Engineer: The target is a DUF2399 domain-containing protein from Streptomyces, possibly a single domain of it: MDALASAGCVFAYHGDFDWPGIALANRVMQRYAAEPWRMSAVDYEYLATRAQLNGTPSIALIGPSSEAAWDKELAPTMDALGIALHEEAALDLLLEDLG

The starting nanobody is: QVQLVESGGGLVQPGGSLRLSCAASGSISSIYSIGWYRQAPGKQRELVAHIDSGGSTYYADSVKGRFTISRDNAKNTVYLQMNSLKPEDTAVYYCNEDGLKRVGGGYLIYGSPSSWGQGTQVTVSS

In silico complex, binder last:
């Protein structure tokens, strides 16, 4: 990955929607100059809603909050819904973006 | 430059099975993550199954329970086992390597162009 960043490749990142995940996403995006990949507040709301419609058990959002450097609305939206999502929740959409 | 080659397609009756292979041609290379896609005439190409370098898998709902994606790291080959085939599975099947990587518990992709191979035809017909 470091060689690709040195060559000027454009990166995009999608991580967990939980507070450690947001903190990690900030660091990864800074390290690789990566853009958020389906990681907005709107994306979070859609994925949380879809998980409920699919009958996926809710995961409680716990721990100290972290601001998302890429979207000021993400942390407040996550606080409001109180739901954590693993990165796999979006995997089909991410793979669709590649296809 | 390394190309991926699809094989294993054919004509099969409904309820039958086929195993597709996705292998590097020419120079040996590592296969990091592979998606199997299919395209029926007049339809958009759709993702069928995906496997990453760590062995994590994803399946489209239409094939869950019937298709199994797997990899053989020693042969640098990814397989799609297709069981209980239906006429609606008729399509050209393609594999494609992407730049998807696991980083910090998430997914990182780099923007490099990918090209599709010729694919392998699967026909399910009585």
């Amino acid at each position: 990955m470091d060689a690709l960043a040195s060559a000027g490749c454009v990166f995009a990142y999608h991580g967990d929607f939980d507070w450690p995940g947001i903190a990690l996403a900030n660091r990864v995006m800074q390290r690789y100059a990566a853009e958020p990949w389906r990681m907005s507040a709107v994306d979070y709301e859609y994925l949380a809603t879809r998980a409920q419609l699919n009958g996926t058990p809710s995961i409680a959002l716990i721990g100290p909050s972290s601001e998302a450097a890429w979207d000021k609305e993400l942390a407040p939206t996550m606080d409001a819904l109180g739901i954590a999502l693993h990165e796999e929740a979006a995997l089909d959409l991410l793979l669709e973006d590649l296809g | 430059q390394v190309q991926l080659v699809e094989s294993g397609g054919g004509l099969v009756q409904p309820g039958g099975s086929l195993r597709l292979s996705c292998a590097a041609s020419g120079s040996i290379s590592s296969i990091y993550s592979i998606g199997w896609y299919r395209q029926a005439p007049g339809k958009q190409r759709e993702l069928v199954a995906h496997i990453d370098s760590g062995g994590s898998t994803y399946y489209a709902d239409s094939v869950k329970g019937r298709f199994t994606i797997s990899r053989d790291n020693a042969k640098n080959t990814v397989y799609l086992q297709m069981n209980s085939l239906k006429p609606e599975d008729t399509a050209v099947y393609y594999c494609n390597e992407d730049g998807l990587k696991r980083v910090g518990g998430g997914y990182l992709i780099y923007g490099s162009p990918s090209s599709w191979g010729q694919g392998t035809q699967v026909t399910v017909s009585s």

Where does it sit?

Analyst: Its CDR3 runs along the target's strand from Phe11 to His14, while CDR2 and the framework meet the helical stretch from Glu87 to Leu98, rich in leucines and acidic residues. Numbering is sequential along each chain, not an antibody scheme. All structures and binding effects here are predicted, not measured. Each step is compared with the reference, the best design so far.

Engineer: What does Tyr107 to Ile in CDR3 do?

Analyst: The modelled interaction gets weaker. The tyrosine lies against the target's Glu87, Leu91 and Leu94 and makes a backbone hydrogen bond with its His14. The variant has no reliable placement, so perhaps a short, branched side chain cannot replace the ring.

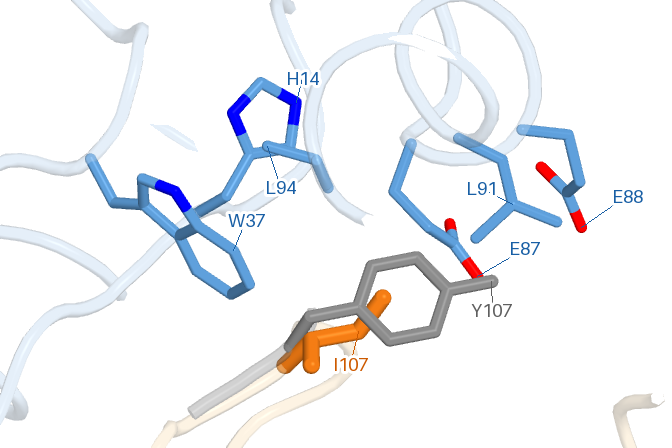
Tyr107 to Ile near the target's His14, Glu87, Leu91 and Leu94, with the old side chain gray, the new one orange and target residues blue. Here and below, any dashes link polar atoms that lie close in one sampled model; the discussion ignores those that don't recur across predictions.

Engineer: And Leu100 to Arg with Gly105 to Ala, both in CDR3?

Analyst: That design is expected to be a weaker binder. Leu100 rests on the target's Trp37, while Gly105 only grazes its Tyr13, Asp16 and Glu87. The variant's pose is uncertain. Either a charge at a hydrophobic contact or a less flexible loop could be responsible.

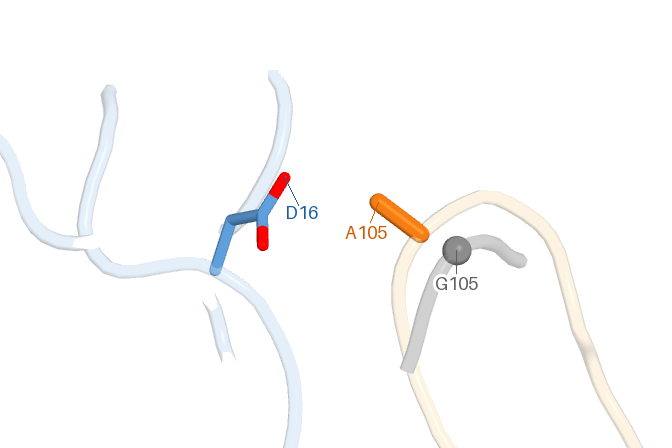
Gly105 to Ala beside the target's Asp16.

Engineer: What about Tyr58 to Trp in CDR2, with Arg102 to Glu in CDR3?

Analyst: Again the modelled interaction weakens. Tyr58 covers the target's Asp92 and Leu95, and Arg102 forms a salt bridge with its Glu87. No dependable pose emerges. Glutamate would probably repel Glu87, but the bulkier tryptophan may also contribute.

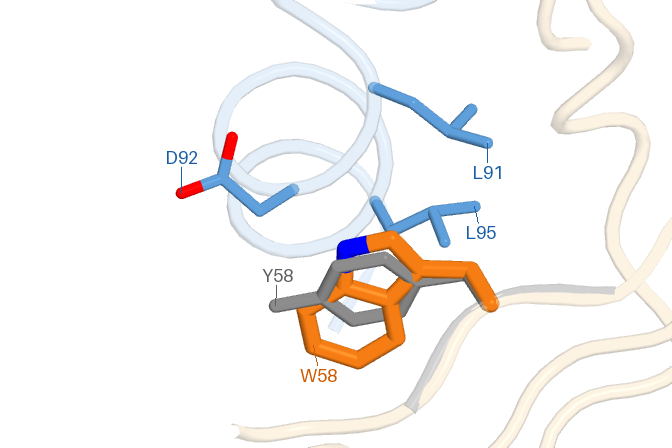
Tyr58 to Trp, overlaid on the earlier pose, near the target's Leu91, Asp92 and Leu95.

Engineer: How does Ile34 to Thr in CDR1 fare?

Analyst: It is expected to be a much stronger binder, and becomes the reference. Neither side chain touches the target consistently. Elsewhere, the binder's Leu100 gains contact with the target's Leu98, and framework Trp116 reaches the target's Gly99. The smaller, polar residue may let the nanobody settle differently, though the contacts do not show how.

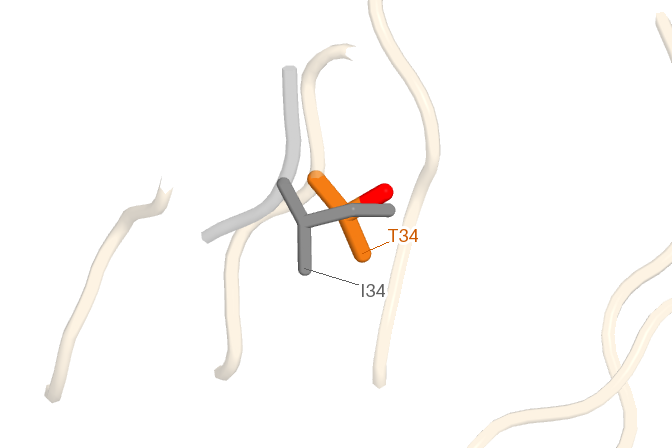
Ile34 to Thr, with no target residue close enough to draw.

Engineer: With Thr34 in place, what does Tyr58 to Met do?

Analyst: The modelled interaction gets far weaker. In the reference, the ring spans the target's Leu91, Asp92 and Leu95, and with methionine the complex cannot be placed with confidence. A flexible chain probably covers this helix surface less well than a flat ring.

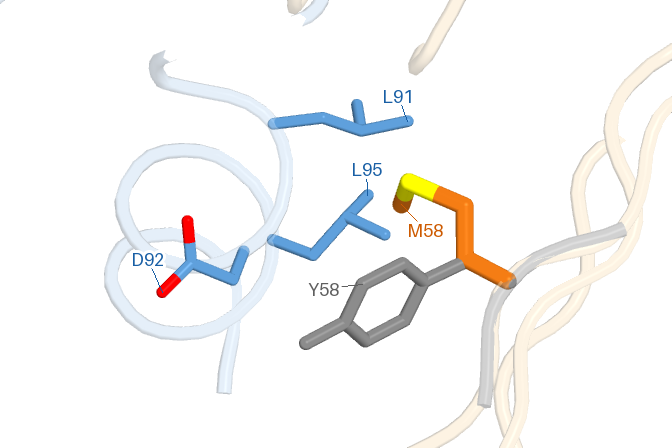
Tyr58 to Met, overlaid on the earlier pose, beside the target's Leu91, Asp92 and Leu95.

Engineer: What happens with Arg102 to Lys?

Analyst: This is expected to be a weaker binder. Lysine keeps the salt bridge to the target's Glu87, so the contacts leave the loss unexplained. Arginine's broad guanidinium group may pair better with the carboxylate.

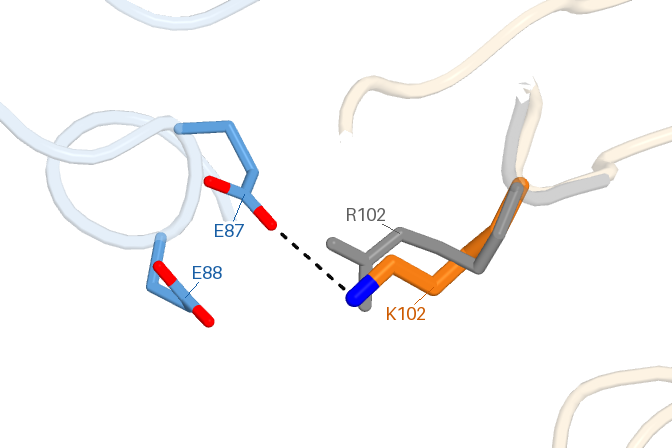
Arg102 to Lys near the target's Glu87 and Glu88.

Engineer: And Tyr107 to Arg?

Analyst: Expect a much weaker binder, with no trustworthy pose. Arginine could in principle pair with the target's Glu87, but the tyrosine also lies against the target's Leu91 and Leu94, which probably make poor neighbors for a charge.

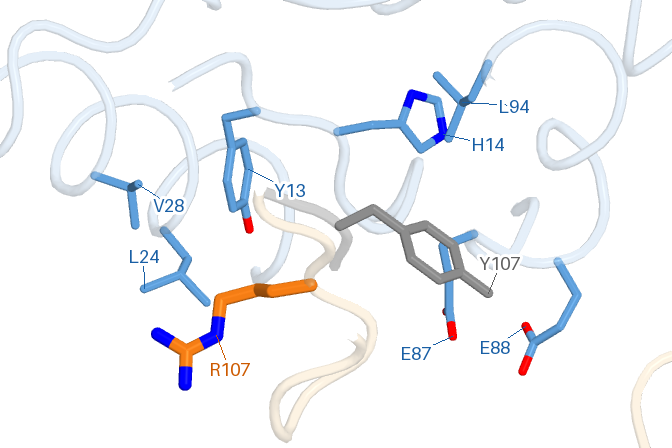
Tyr107 to Arg among the target's Tyr13, His14, Leu24, Val28, Glu87, Glu88 and Leu94.

Engineer: What about Tyr107 to Asn together with Gly111 to Ser, also in CDR3?

Analyst: The modelled interaction weakens sharply. In the reference, these positions make backbone hydrogen bonds with the target's His14 and Val10, at opposite ends of the strand. The variant's placement is unresolved. Asparagine gives up the ring, and serine may crowd the backbone pairing, but their effects cannot be separated.

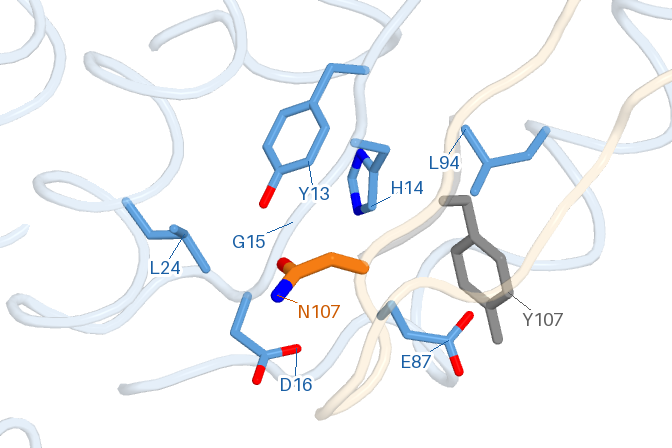
Tyr107 to Asn near the target's Tyr13, His14, Asp16, Glu87 and Leu94.

Engineer: How about Tyr58 to Phe, with Asp98 to Asn in CDR3?

Analyst: The modelled interaction gets stronger, and both mutations join Thr34 in the reference. Phe58 keeps the contacts with the target's Leu91, Asp92 and Leu95, and Asn98 still touches the target's Leu98. In the framework, Tyr37 gains hydrogen bonds to the backbone of the target's Leu95 and Gly99, and Leu47 reaches the target's Glu96. Dropping a hydroxyl beside leucines could help, as could removing a negative charge near an acidic helix. Neither mutation can be credited alone.

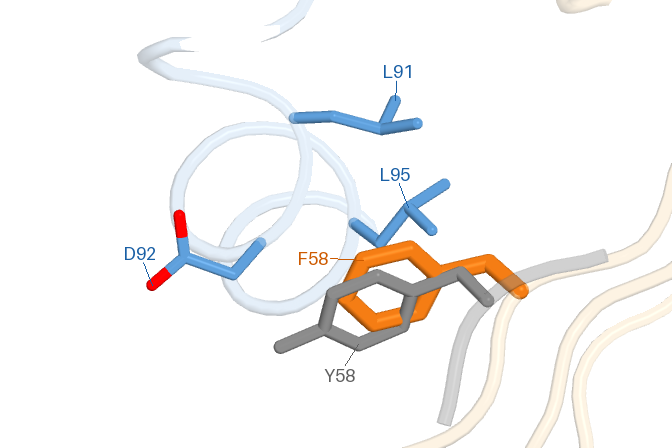
Tyr58 to Phe against the target's Leu91, Asp92 and Leu95.

Engineer: What does Arg102 to Lys do on this reference?

Analyst: Here too it is expected to be a weaker binder. Lysine now bridges to both Glu87 and Glu88 of the target. However, the binder's Val103 and Gly104 lose their backbone hydrogen bonds to the target's Tyr13, and Val103 leaves the target's Val28. The extra charge pair apparently does not make up for the loop's lost contacts.

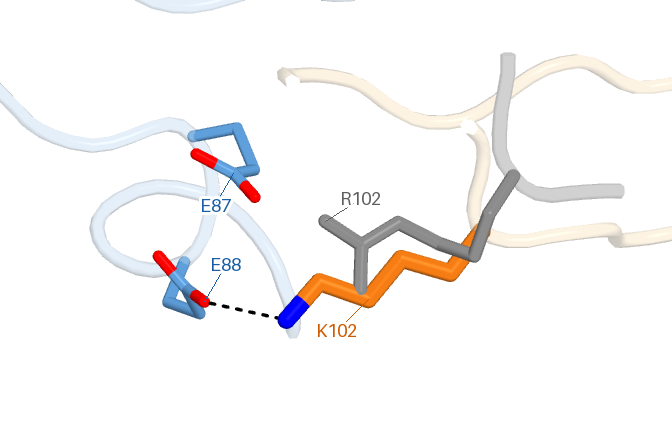
Arg102 to Lys beside the target's Glu87 and Glu88.

Engineer: And Tyr107 to His with Ile109 to Tyr, both in CDR3?

Analyst: A far weaker binder is expected. Ile109 pairs its backbone with the target's Ala12 and nestles among that residue, Trp37 and Leu98. The variant has no convincing pose. Tyrosine may be too large there, and histidine may be too small and polar to replace Tyr107 against the target's leucines.

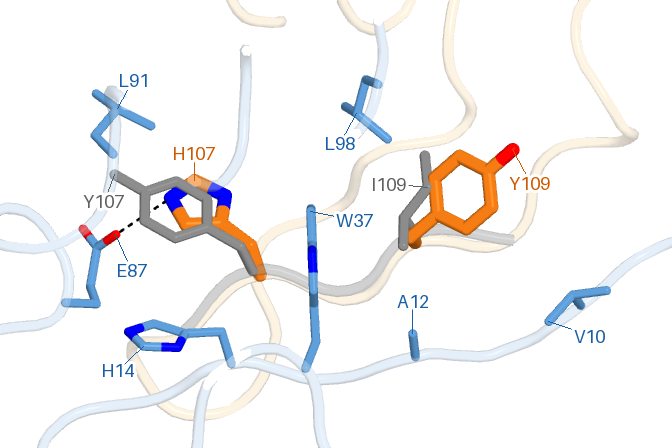
Tyr107 to His and Ile109 to Tyr near the target's Ala12, His14, Trp37, Glu87, Leu91 and Leu98.

Engineer: What comes of Gly104 to Leu with Leu108 to Phe, in the same loop?

Analyst: The modelled interaction gets weaker. Leu104 keeps its backbone hydrogen bond to the target's Tyr13 and adds contacts with the target's Met1, Val28 and Tyr32. Phe108 retains the target's Phe11, Tyr13 and Tyr32 and adds Met1 and Val28, while the binder's Arg102 gains a salt bridge to the target's Glu88. But the binder's Val103 and Gly106 lose backbone hydrogen bonds to Tyr13, and Val103 comes off Val28. The combined bulk seems to displace the loop.

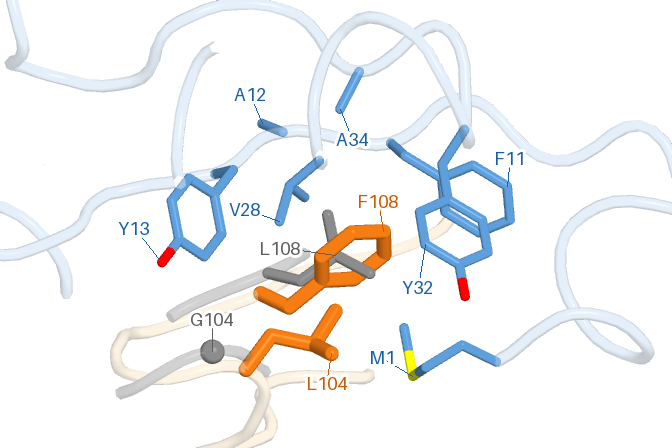
Gly104 to Leu and Leu108 to Phe near the target's Met1, Phe11, Tyr13, Val28 and Tyr32.

Engineer: What about Leu100 to Glu?

Analyst: It is expected to be a weaker binder. Leucine touches the target's Trp37 and Leu98, whereas glutamate holds no lasting contact, probably because a charge suits that hydrophobic patch poorly. The binder's Lys101 gains a hydrogen bond to the target's Tyr32, but its Leu47, Asn98 and Gly104 lose their links to the target's Glu96, Leu98 and Tyr13, respectively.

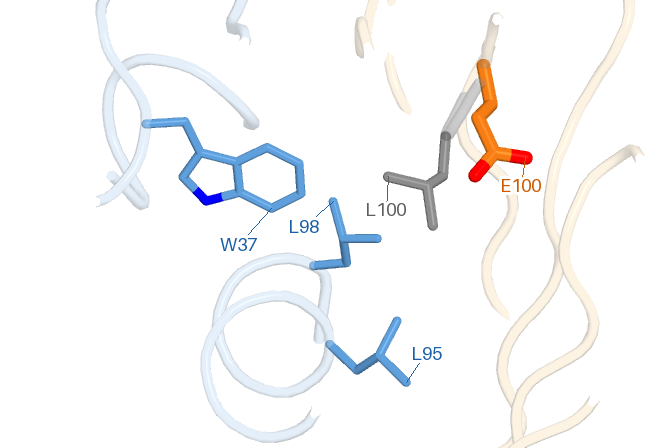
Leu100 to Glu near the target's Trp37, Leu95 and Leu98.

Engineer: And His50 to Phe in CDR2, with Ile109 to Asn?

Analyst: The modelled interaction becomes much weaker. Phe50 meets the target's Leu95, as histidine does. Asn109 keeps the backbone pairing and touches the target's Trp37, but loses side-chain contact with the target's Ala12 and Leu98. The binder's Tyr37 also loses its hydrogen bonds to the target's Leu95 and Gly99, and no longer rests against Gly99. A polar group in a hydrophobic pocket is a plausible cause, although Phe50 may share the blame.

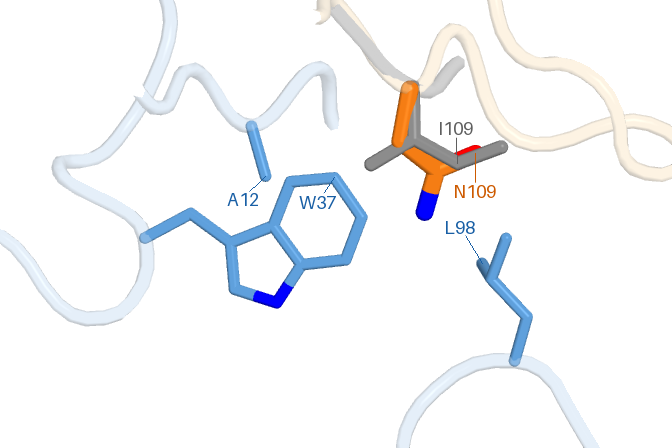
Ile109 to Asn among the target's Ala12, Trp37 and Leu98.

Engineer: How does Leu100 to Ile fare?

Analyst: It is expected to be a far weaker binder. Leucine's contacts with the target's Trp37 and Leu98 give way to an uncertain pose. Isoleucine is just as large and hydrophobic but branches closer to the backbone, so shape probably matters here as well as polarity.

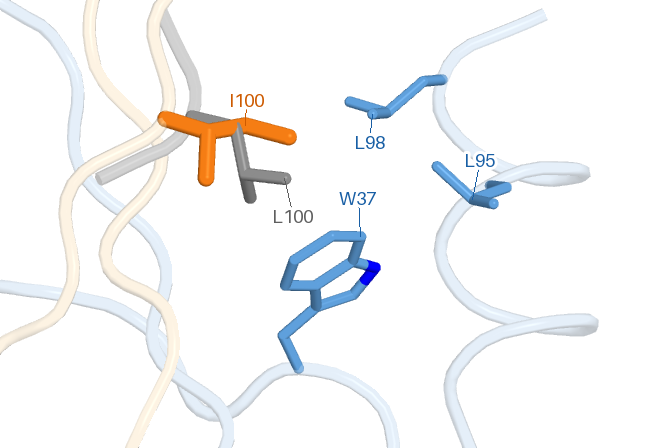
Leu100 to Ile beside the target's Trp37, Leu95 and Leu98.

Engineer: And Ile109 to Leu?

Analyst: The modelled interaction gets stronger, and this mutation is kept. Leucine preserves the backbone pairing with the target's Ala12 and the contacts with its Trp37 and Leu98. It gives up side-chain contact with Ala12, and the binder's Leu100 leaves Leu98. The contacts do not explain the gain, though leucine may fit the pocket with less strain.

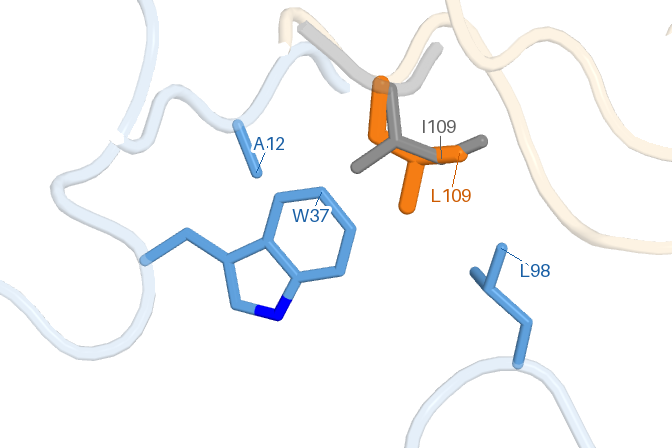
Ile109 to Leu among the target's Ala12, Trp37 and Leu98.

Engineer: Which design is best overall?

Analyst: The one combining Ile34 to Thr, Tyr58 to Phe, Asp98 to Asn and Ile109 to Leu. It is expected to be a much stronger binder than the start, and its interface is predicted with confidence.

Its sequence is: QVQLVESGGGLVQPGGSLRLSCAASGSISSIYSTGWYRQAPGKQRELVAHIDSGGSTFYADSVKGRFTISRDNAKNTVYLQMNSLKPEDTAVYYCNENGLKRVGGGYLLYGSPSSWGQGTQVTVSS

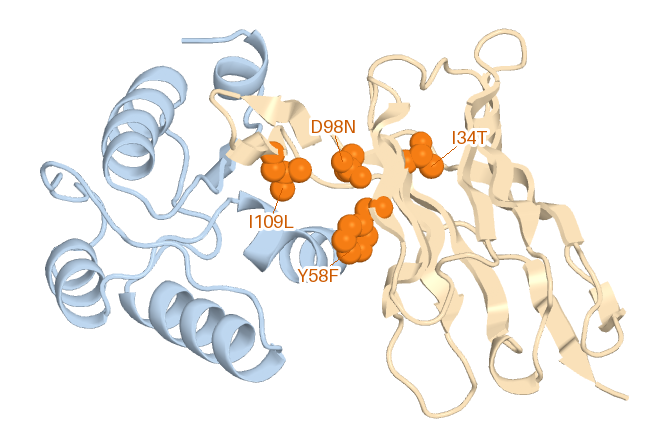
The final complex, with the target pale blue, the binder pale orange and side chains that differ from the start as orange spheres.

Engineer: So what does this target want from a binder?

Analyst: The predictions favor a CDR3 whose positions 107, 109 and 111 pair through their backbones with the target's His14, Ala12 and Val10. They favor tyrosine at binder position 107 against the helix, leucines at 100 and 109 around the target's Trp37, and arginine at 102 facing the target's Glu87. Outside that loop, they favor threonine at 34 and a six-membered aromatic ring at 58 over the target's Leu95, best as Phe58 combined with CDR3's Asn98.

They disfavor replacing Tyr107, putting a charge or isoleucine at 100, and swapping Arg102 for lysine. Designs with a polar or much larger residue at 109, or added bulk at 104 and 108, also fare worse in the models, though those mutations appear only in pairs. Extra contacts do not seem to pay when they cost the loop its hydrogen bonds to the target's Tyr13.